# Designing a minibinder against a Burkholderiales transcriptional regulator

Target, a Burkholderiales transcriptional regulator or one domain of it: MQAPANGPSSGGLPDLYAEPGHLIRRAHQTAVAVFYEVQGRQVTPVQYAILRALFEHPGIDQVTLAGLVDLDTSTAADIAVRLEQKGWIVRERLPRRQRSLFLTEDGRGVLLAMLQRADAMSRQLLQPLEADEQAELMRLLRKFLRWPSQTEAALRDNP

Starting binder, the first template: MTEEEMKRRIREELSSLEDDVYMMMNDVGMDRDNSPEARAAKKRIKAALRAVLRAIDAARREVDA

Computed backbone of the complex, before any changes:
């Protein structure tokens, strides 16, 4: 018989839309689709995140980079090798530091072109929401993810 | 569809596949089980995923040839 409606998952009905994991998966699918629509497919989303991190923090090491982009260190290193093979980053060994990571001229050029489209990408992704809802969503996402990470917070305090 | 258009679409699909492989590698690396058995399995799985990345590279070279 009809169950009473009570709260978001009312009436004992299975409701995937009430499950945060399902909603997050669908939101991620949308974000990736918007990324490729706006930016093309020359640079993948994770490569973009790495290039952006190095644009903002030149000279960081691979462990710091992995923390900034939420990758395990082995995976971040593998991607960095591939970006170096593309000619977009260099890895330098310095006497006082392990490997320091920098964008090349070509990598900087690729990233700057993408940054010119970054606002359009964000607007398209968040377009269904009103401006105050967009701000609240961003606030809640940062809170949920515990952003900034310890790595990001440390870099912001010591530029 | 022209040869140029076909090559462009294939390059795009290879880039999407490459990103999927990165995410699989990250899932393996983020797994919290660090027993000796799990670490050995992670190494084997990552080696297999690196082989897929090399195959993607080879496909790109064929498309660009």
């Amino acid at each position: 018989m009809q169950a009473p409606a009570n709260g978001p998952s009312s009436g004992g009905l299975p409701d995937l839309y009430a499950e945060p994991g399902h909603l997050i998966r669908r939101a991620h699918q949308t974000a990736v689709a918007v990324f490729y629509e706006v930016q093309g497919r020359q640079v993948t989303p994770v490569q973009y995140a790495i290039l952006r991190a190095l644009f903002e923090h030149p000279g960081i090491d691979q462990v710091t980079l992995a923390g900034l982009v939420d990758l395990d260190t082995s995976t971040a290193a593998d991607i960095a090798v591939r970006l170096e093979q593309k000619g977009w980053i260099v890895r330098e060994r310095l006497p006082r530091r392990q490997r320091s990571l920098f964008l090349t001229e070509d990598g900087r050029g690729v990233l700057l072109a993408m940054l010119q489209r970054a606002d359009a990408m964000s607007r398209q992704l968040l377009q269904p929401l009103e401006a105050d809802e967009q701000a609240e969503l961003m606030r809640l996402l940062r809170k949920f993810l515990r952003w900034p990470s310890q790595t990001e917070a440390a870099l912001r305090d010591n530029p | 569809m022209t040869e140029e258009e076909m090559k462009r679409r294939i390059r795009e699909e290879l880039s999407s596949l490459e990103d999927d492989v990165y995410m699989m590698m990250n899932d393996v690396g983020m797994d919290r089980d660090n027993s000796p058995e799990a670490r050995a399995a992670k190494k084997r799985i990552k080696a297999a995923l690196r082989a897929v990345l090399r195959a993607i590279d080879a496909a790109r070279r064929e498309v660009d040839a």

All structures and binding outcomes here come from computation, not measurement.

## The binder's first helix

Problem 1. Is the binder mutation E18V worth synthesizing for tighter binding?

Solution. No, it is predicted to bind worse. E18 hydrogen-bonds to target Q47 and forms a salt bridge with target R82. Valine can do neither, which probably explains why the variant cannot be placed reliably.

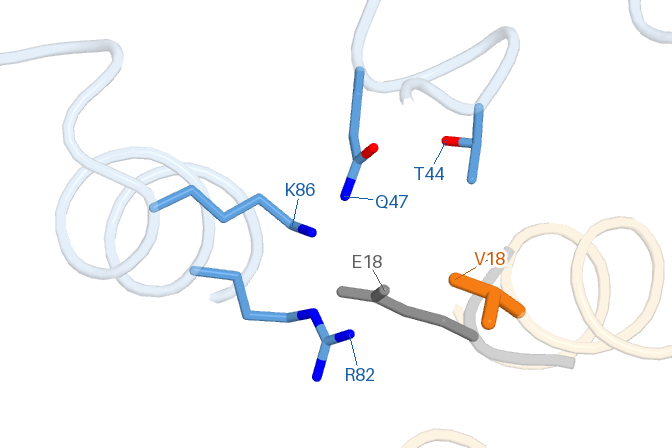
E18V near target T44, Q47, R82 and K86, with the old side chain gray, the new one orange and target residues blue. Throughout, dashed lines are the polar contacts of just the one model drawn; the text goes by what most predictions agree on, which may be fewer bonds.

Problem 2. Do E12D and D19Y together increase binding, decrease it or leave it unchanged?

Solution. Predicted binding increases, and both enter the template. D12 adds a salt bridge to target R41, which E12 only rests against. Y19 gives up the aspartate's hydrogen bonds but lies across target V32, T44, P45 and V46, a largely nonpolar patch suited to a ring. Either mutation could be responsible.

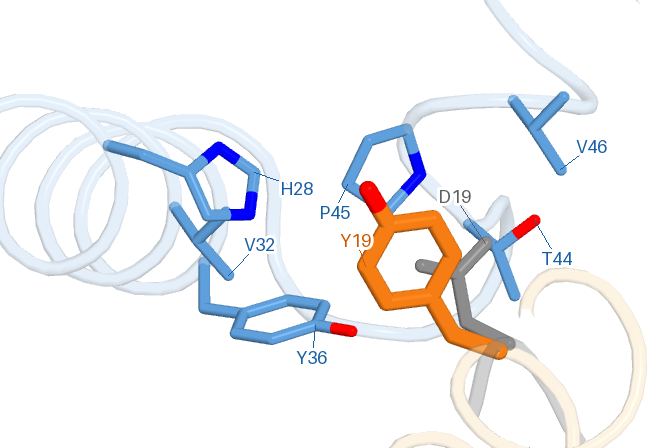
D19Y beside target H28, V32, Y36, T44, P45 and V46.

Problem 3. After S16H and G29K, does the binder attach better?

Solution. No, it is predicted to attach far less well. S16 grazes target Y36 and R41, and G29 grazes target D72. Larger residues might crowd these spots, but the variant has no dependable structure to show it.

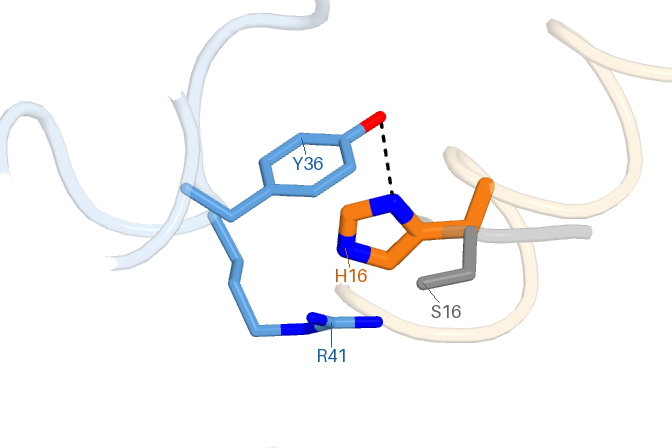
S16H near target Y36 and R41.

Problem 4. If the template acquires S16D and M30K, which way does binding move?

Solution. Upward, by prediction, and both are kept. D16 forms a salt bridge with target R41. K30 preserves methionine's contact with the target's D70–D72 loop, adding a salt bridge to D70 and a hydrogen bond to its backbone. Each new charge meets its opposite.

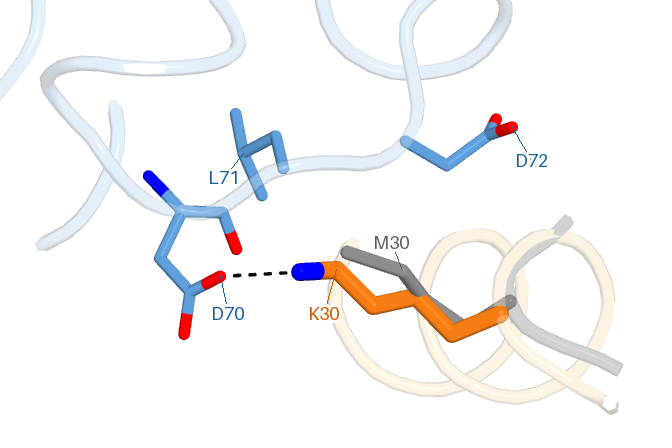
M30K beside target D70, L71 and D72.

Problem 5. With Y19K and, in the second helix, D57G, would the binder hold on more firmly?

Solution. No, far less firmly in the prediction, and its placement is uncertain. The mutations remove the ring covering target T44, P45 and V46 and the salt bridge to target R82. Glycine may also weaken the helix.

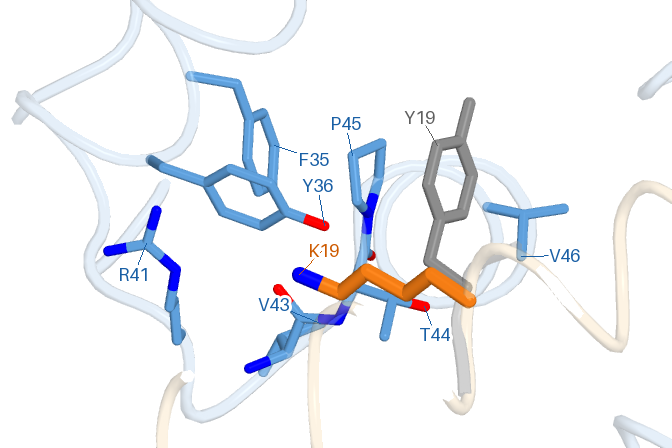
Y19K, overlaid on the earlier design's pose, near target F35, Y36, R41 and V43–V46.

Problem 6. Would a variant with E18Q and Y22S outcompete the template?

Solution. No, it is expected to lose badly, and no reliable complex emerges. Glutamine lacks the charge that pairs E18 with target R82. Serine is probably too short to replace Y22, which lies against target V46 and I79 and hydrogen-bonds to Q47 and R82.

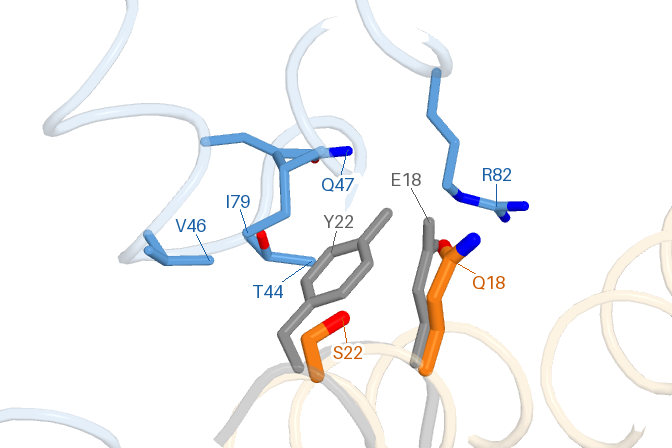
Y22S and E18Q, overlaid on the earlier design's pose, near target T44, V46, Q47, I79 and R82.

## The target's loops at D70 and R41

Problem 7. Is K30L worth making for tighter binding?

Solution. No, predicted binding is worse. Leucine touches only target D72, losing lysine's contact with L71 and its salt bridge and hydrogen bond to D70. This lone mutation suggests that the acidic loop prefers a long, positive side chain.

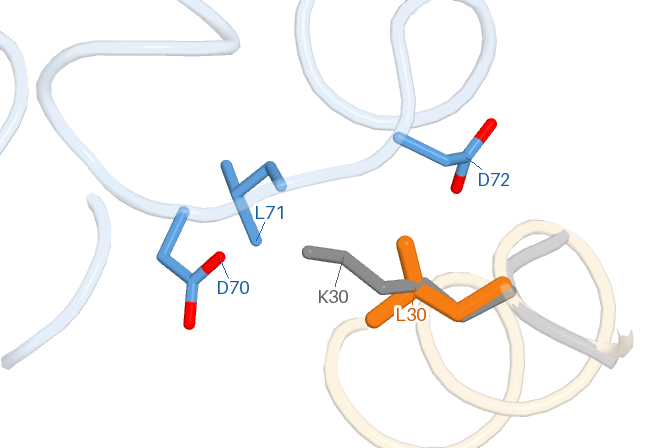
K30L beside target D70, L71 and D72.

Problem 8. How would you classify the effect of S15T on binding?

Solution. Essentially unchanged in the prediction, so S15 stays. Threonine retains serine's hydrogen bond to the backbone of target R41, and its added contact with target Y36 brings no evident benefit.

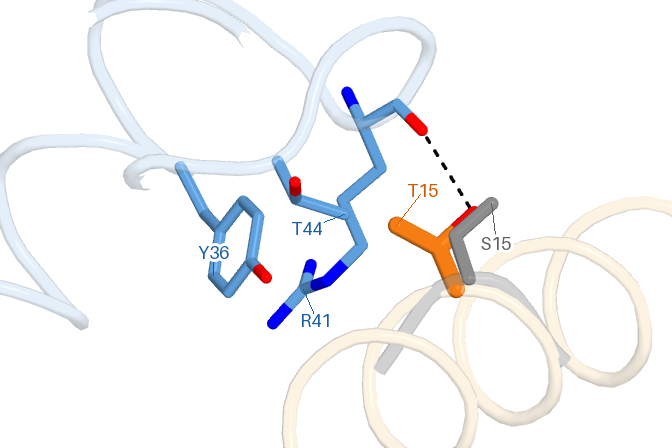
S15T near target Y36, R41 and T44.

Problem 9. Does the binder attach better after G29H and K30Y?

Solution. No, predicted attachment is much poorer, and the binding arrangement is in doubt. Tyrosine cannot reproduce K30's salt bridge to target D70. Histidine adds bulk where glycine skims target D72, and may share the blame.

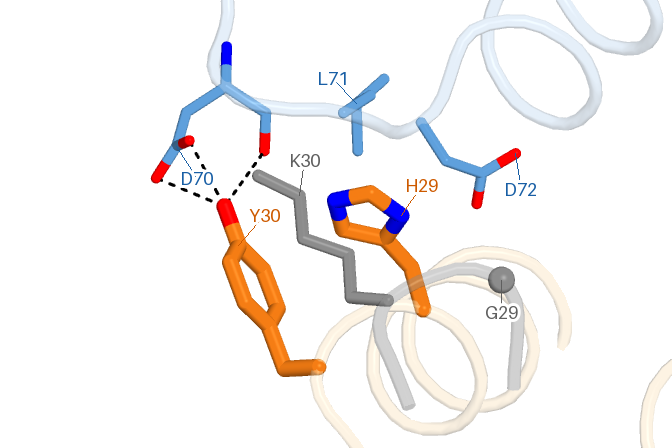
K30Y and G29H near target D70, L71 and D72.

## Both helices and the surface around target R82

Problem 10. Where does binding go if the template takes on Y22E and K46F?

Solution. Upward in the prediction, and both are carried forward. E22 loses tyrosine's contacts with target V46 and R82, keeps those with Q47 and I79, and gains a hydrogen bond to T44. Binder E18 also hydrogen-bonds to target Q47 again. F46 rests on target S74, giving up lysine's salt bridge to D72 and hydrogen bonds to S74 and T75. With so much traded away, the contacts do not clearly explain the gain.

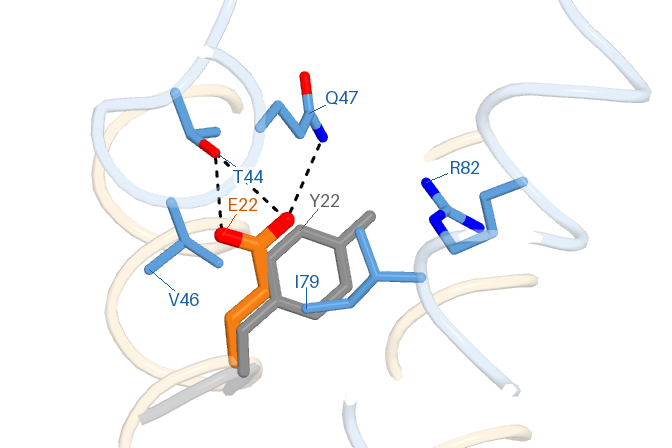
Y22E among target T44, V46, Q47, I79 and R82.

Problem 11. Would D12E with D57Y give a firmer hold?

Solution. No, the modelled hold is far weaker. E12 and Y57 still touch target R41 and R82 respectively, but both salt bridges disappear, as does binder L53's contact with R82. Touching these arginines seems a poor substitute for pairing with their charge.

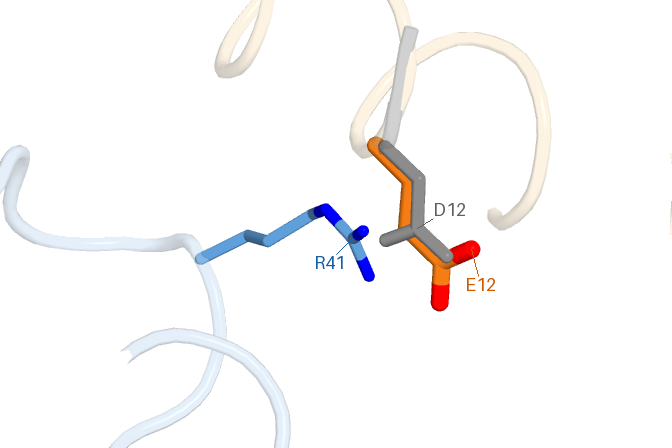
D12E beside target R41.

Problem 12. Would a variant carrying E18D and R50K beat the template to the target?

Solution. No, it is predicted to lose by a wide margin. Both charges are conserved: D18 still pairs with target R82, and K50 with target D78. The shorter D18 loses the hydrogen bond to target Q47, so reach may matter. However, binder E22 gains a salt bridge to R82, and the contacts hardly account for so large a drop.

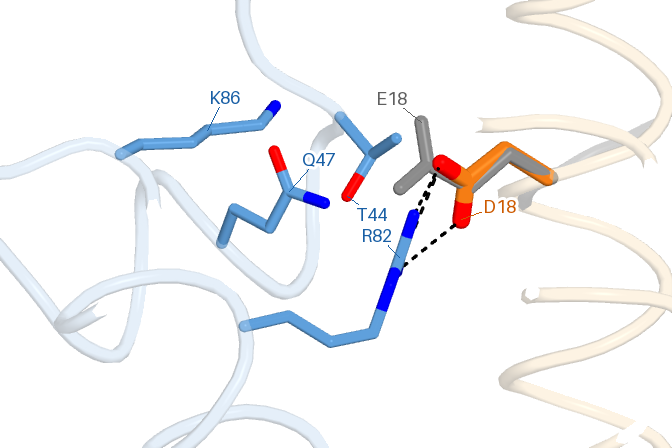
E18D near target T44, Q47, R82 and K86.

Problem 13. Is the combination of D16R and L53A worth synthesizing?

Solution. No, computed binding is far worse. R16 puts a positive charge near target R41, and both binder positions 12 and 16 lose their salt bridges to it. Alanine leaves little of L53's contact with target R82. A new salt bridge from binder E18 to target K86 evidently does not compensate.

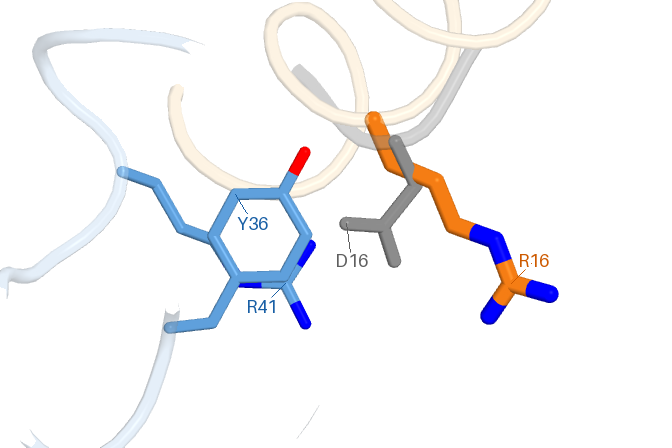
D16R near target Y36 and R41.

Problem 14. Do E18Q and R60Y together raise binding, lower it or leave it alone?

Solution. Predicted binding falls sharply. Y60 removes a positive charge near target R82 and K86 but makes no lasting contact. Q18 hydrogen-bonds to target Q47 and R82 without a salt bridge, and binder D12 loses its bridge to target R41. The missing charge at 18 is a plausible cause, though this trial does not isolate it.

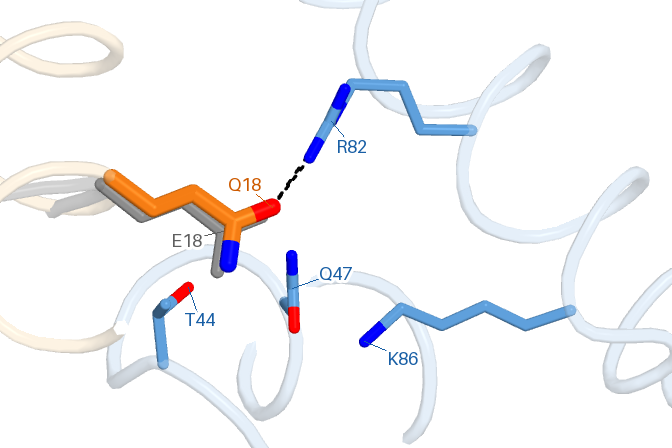
E18Q near target T44, Q47, R82 and K86.

Problem 15. Does L53F make the binder attach better?

Solution. Yes, it is predicted to attach better, and F53 joins the template. Like leucine, it lies against target R82, but an aromatic face may suit arginine's flat, charged group better. Binder E18 also gains a salt bridge to target K86.

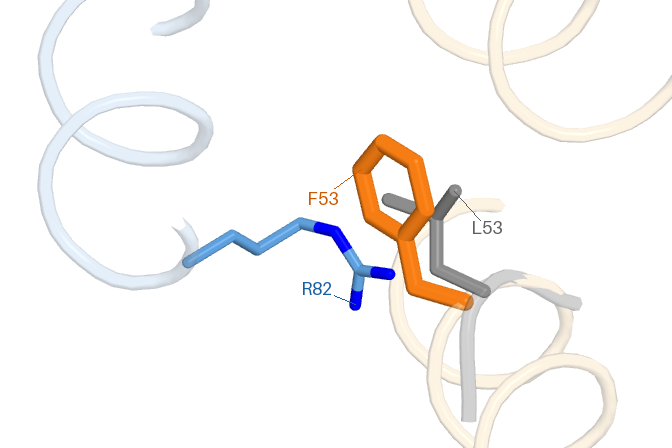
L53F against target R82.

Problem 16. Which direction does binding take with S15I and F53W?

Solution. Steeply downward, by prediction. I15 touches target Y36, R41 and T44 but lacks serine's hydrogen bond to the R41 backbone. W53 spreads beyond target R82 onto D78 and I79. The lost hydrogen bond or the extra bulk may outweigh the wider contact.

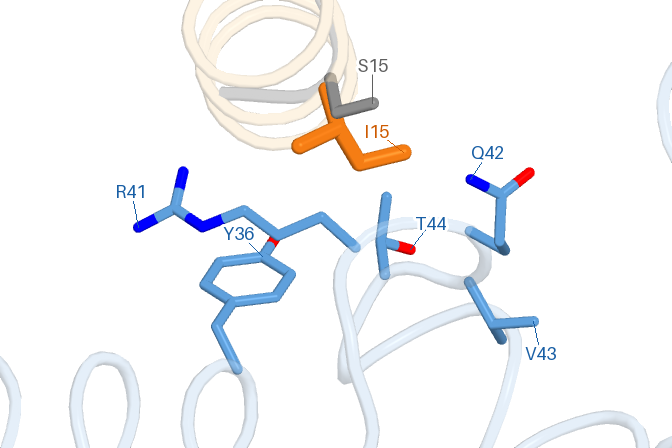
S15I near target Y36 and R41–T44.

Problem 17. Would S15T with M23L hold the target more firmly?

Solution. No, the predicted hold is about the same, so the template stays. T15 again preserves the hydrogen bond to the target's R41 backbone. L23 only brushes target H28 and V46, much as methionine brushes V46, so position 23 appears peripheral.

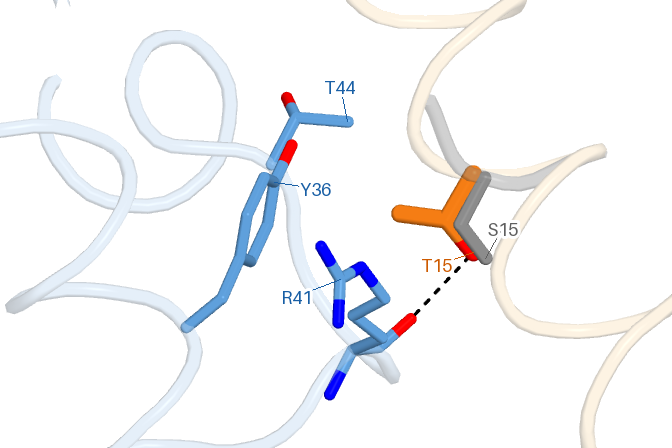
S15T beside target Y36, R41 and T44.

## The interface as a whole

The best design comes from trial 15 and carries E12D, S16D, D19Y, Y22E, M30K, K46F and L53F. It is predicted to bind far better than the starting binder, with a confidently modelled interface.

Final binder: MTEEEMKRRIRDELSDLEYDVEMMMNDVGKDRDNSPEARAAKKRIFAALRAVFRAIDAARREVDA

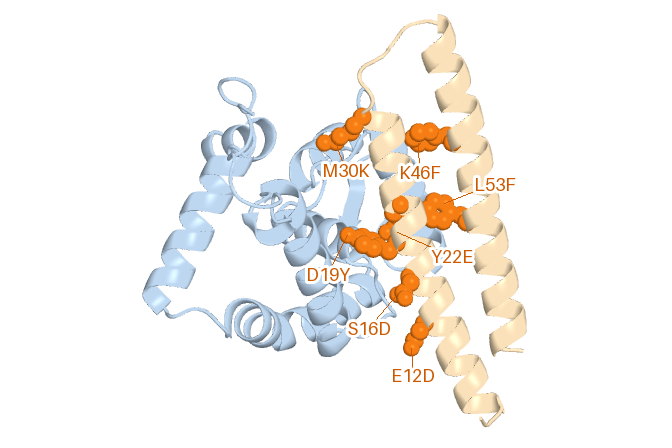
The final complex, with the target pale blue, the binder pale orange and side chains that differ from the start as orange spheres.

The predictions favor acidic side chains facing the target's arginines: aspartates at binder positions 12 and 16 near R41, and E18 and D57 at R82, with E18 also reaching Q47 and K86. Binder position 15 suits serine or threonine, whose hydroxyl can bond to the target's R41 backbone. The target's acidic sites pair with positive residues, D70 with binder K30 and D78 with binder R50.

Aromatic rings are favored at binder position 19, over the target patch around V32, P45 and V46, and at 53, where phenylalanine meets target R82. Binder E22, bonding to target T44 and Q47, and F46, against target S74, are supported only as a pair.

The predictions most directly discourage valine at binder position 18 and leucine at 30. Paired mutations also caution against shortening or neutralizing E18, replacing D57, placing arginine at 16, enlarging G29, and combining isoleucine at 15 with tryptophan at 53.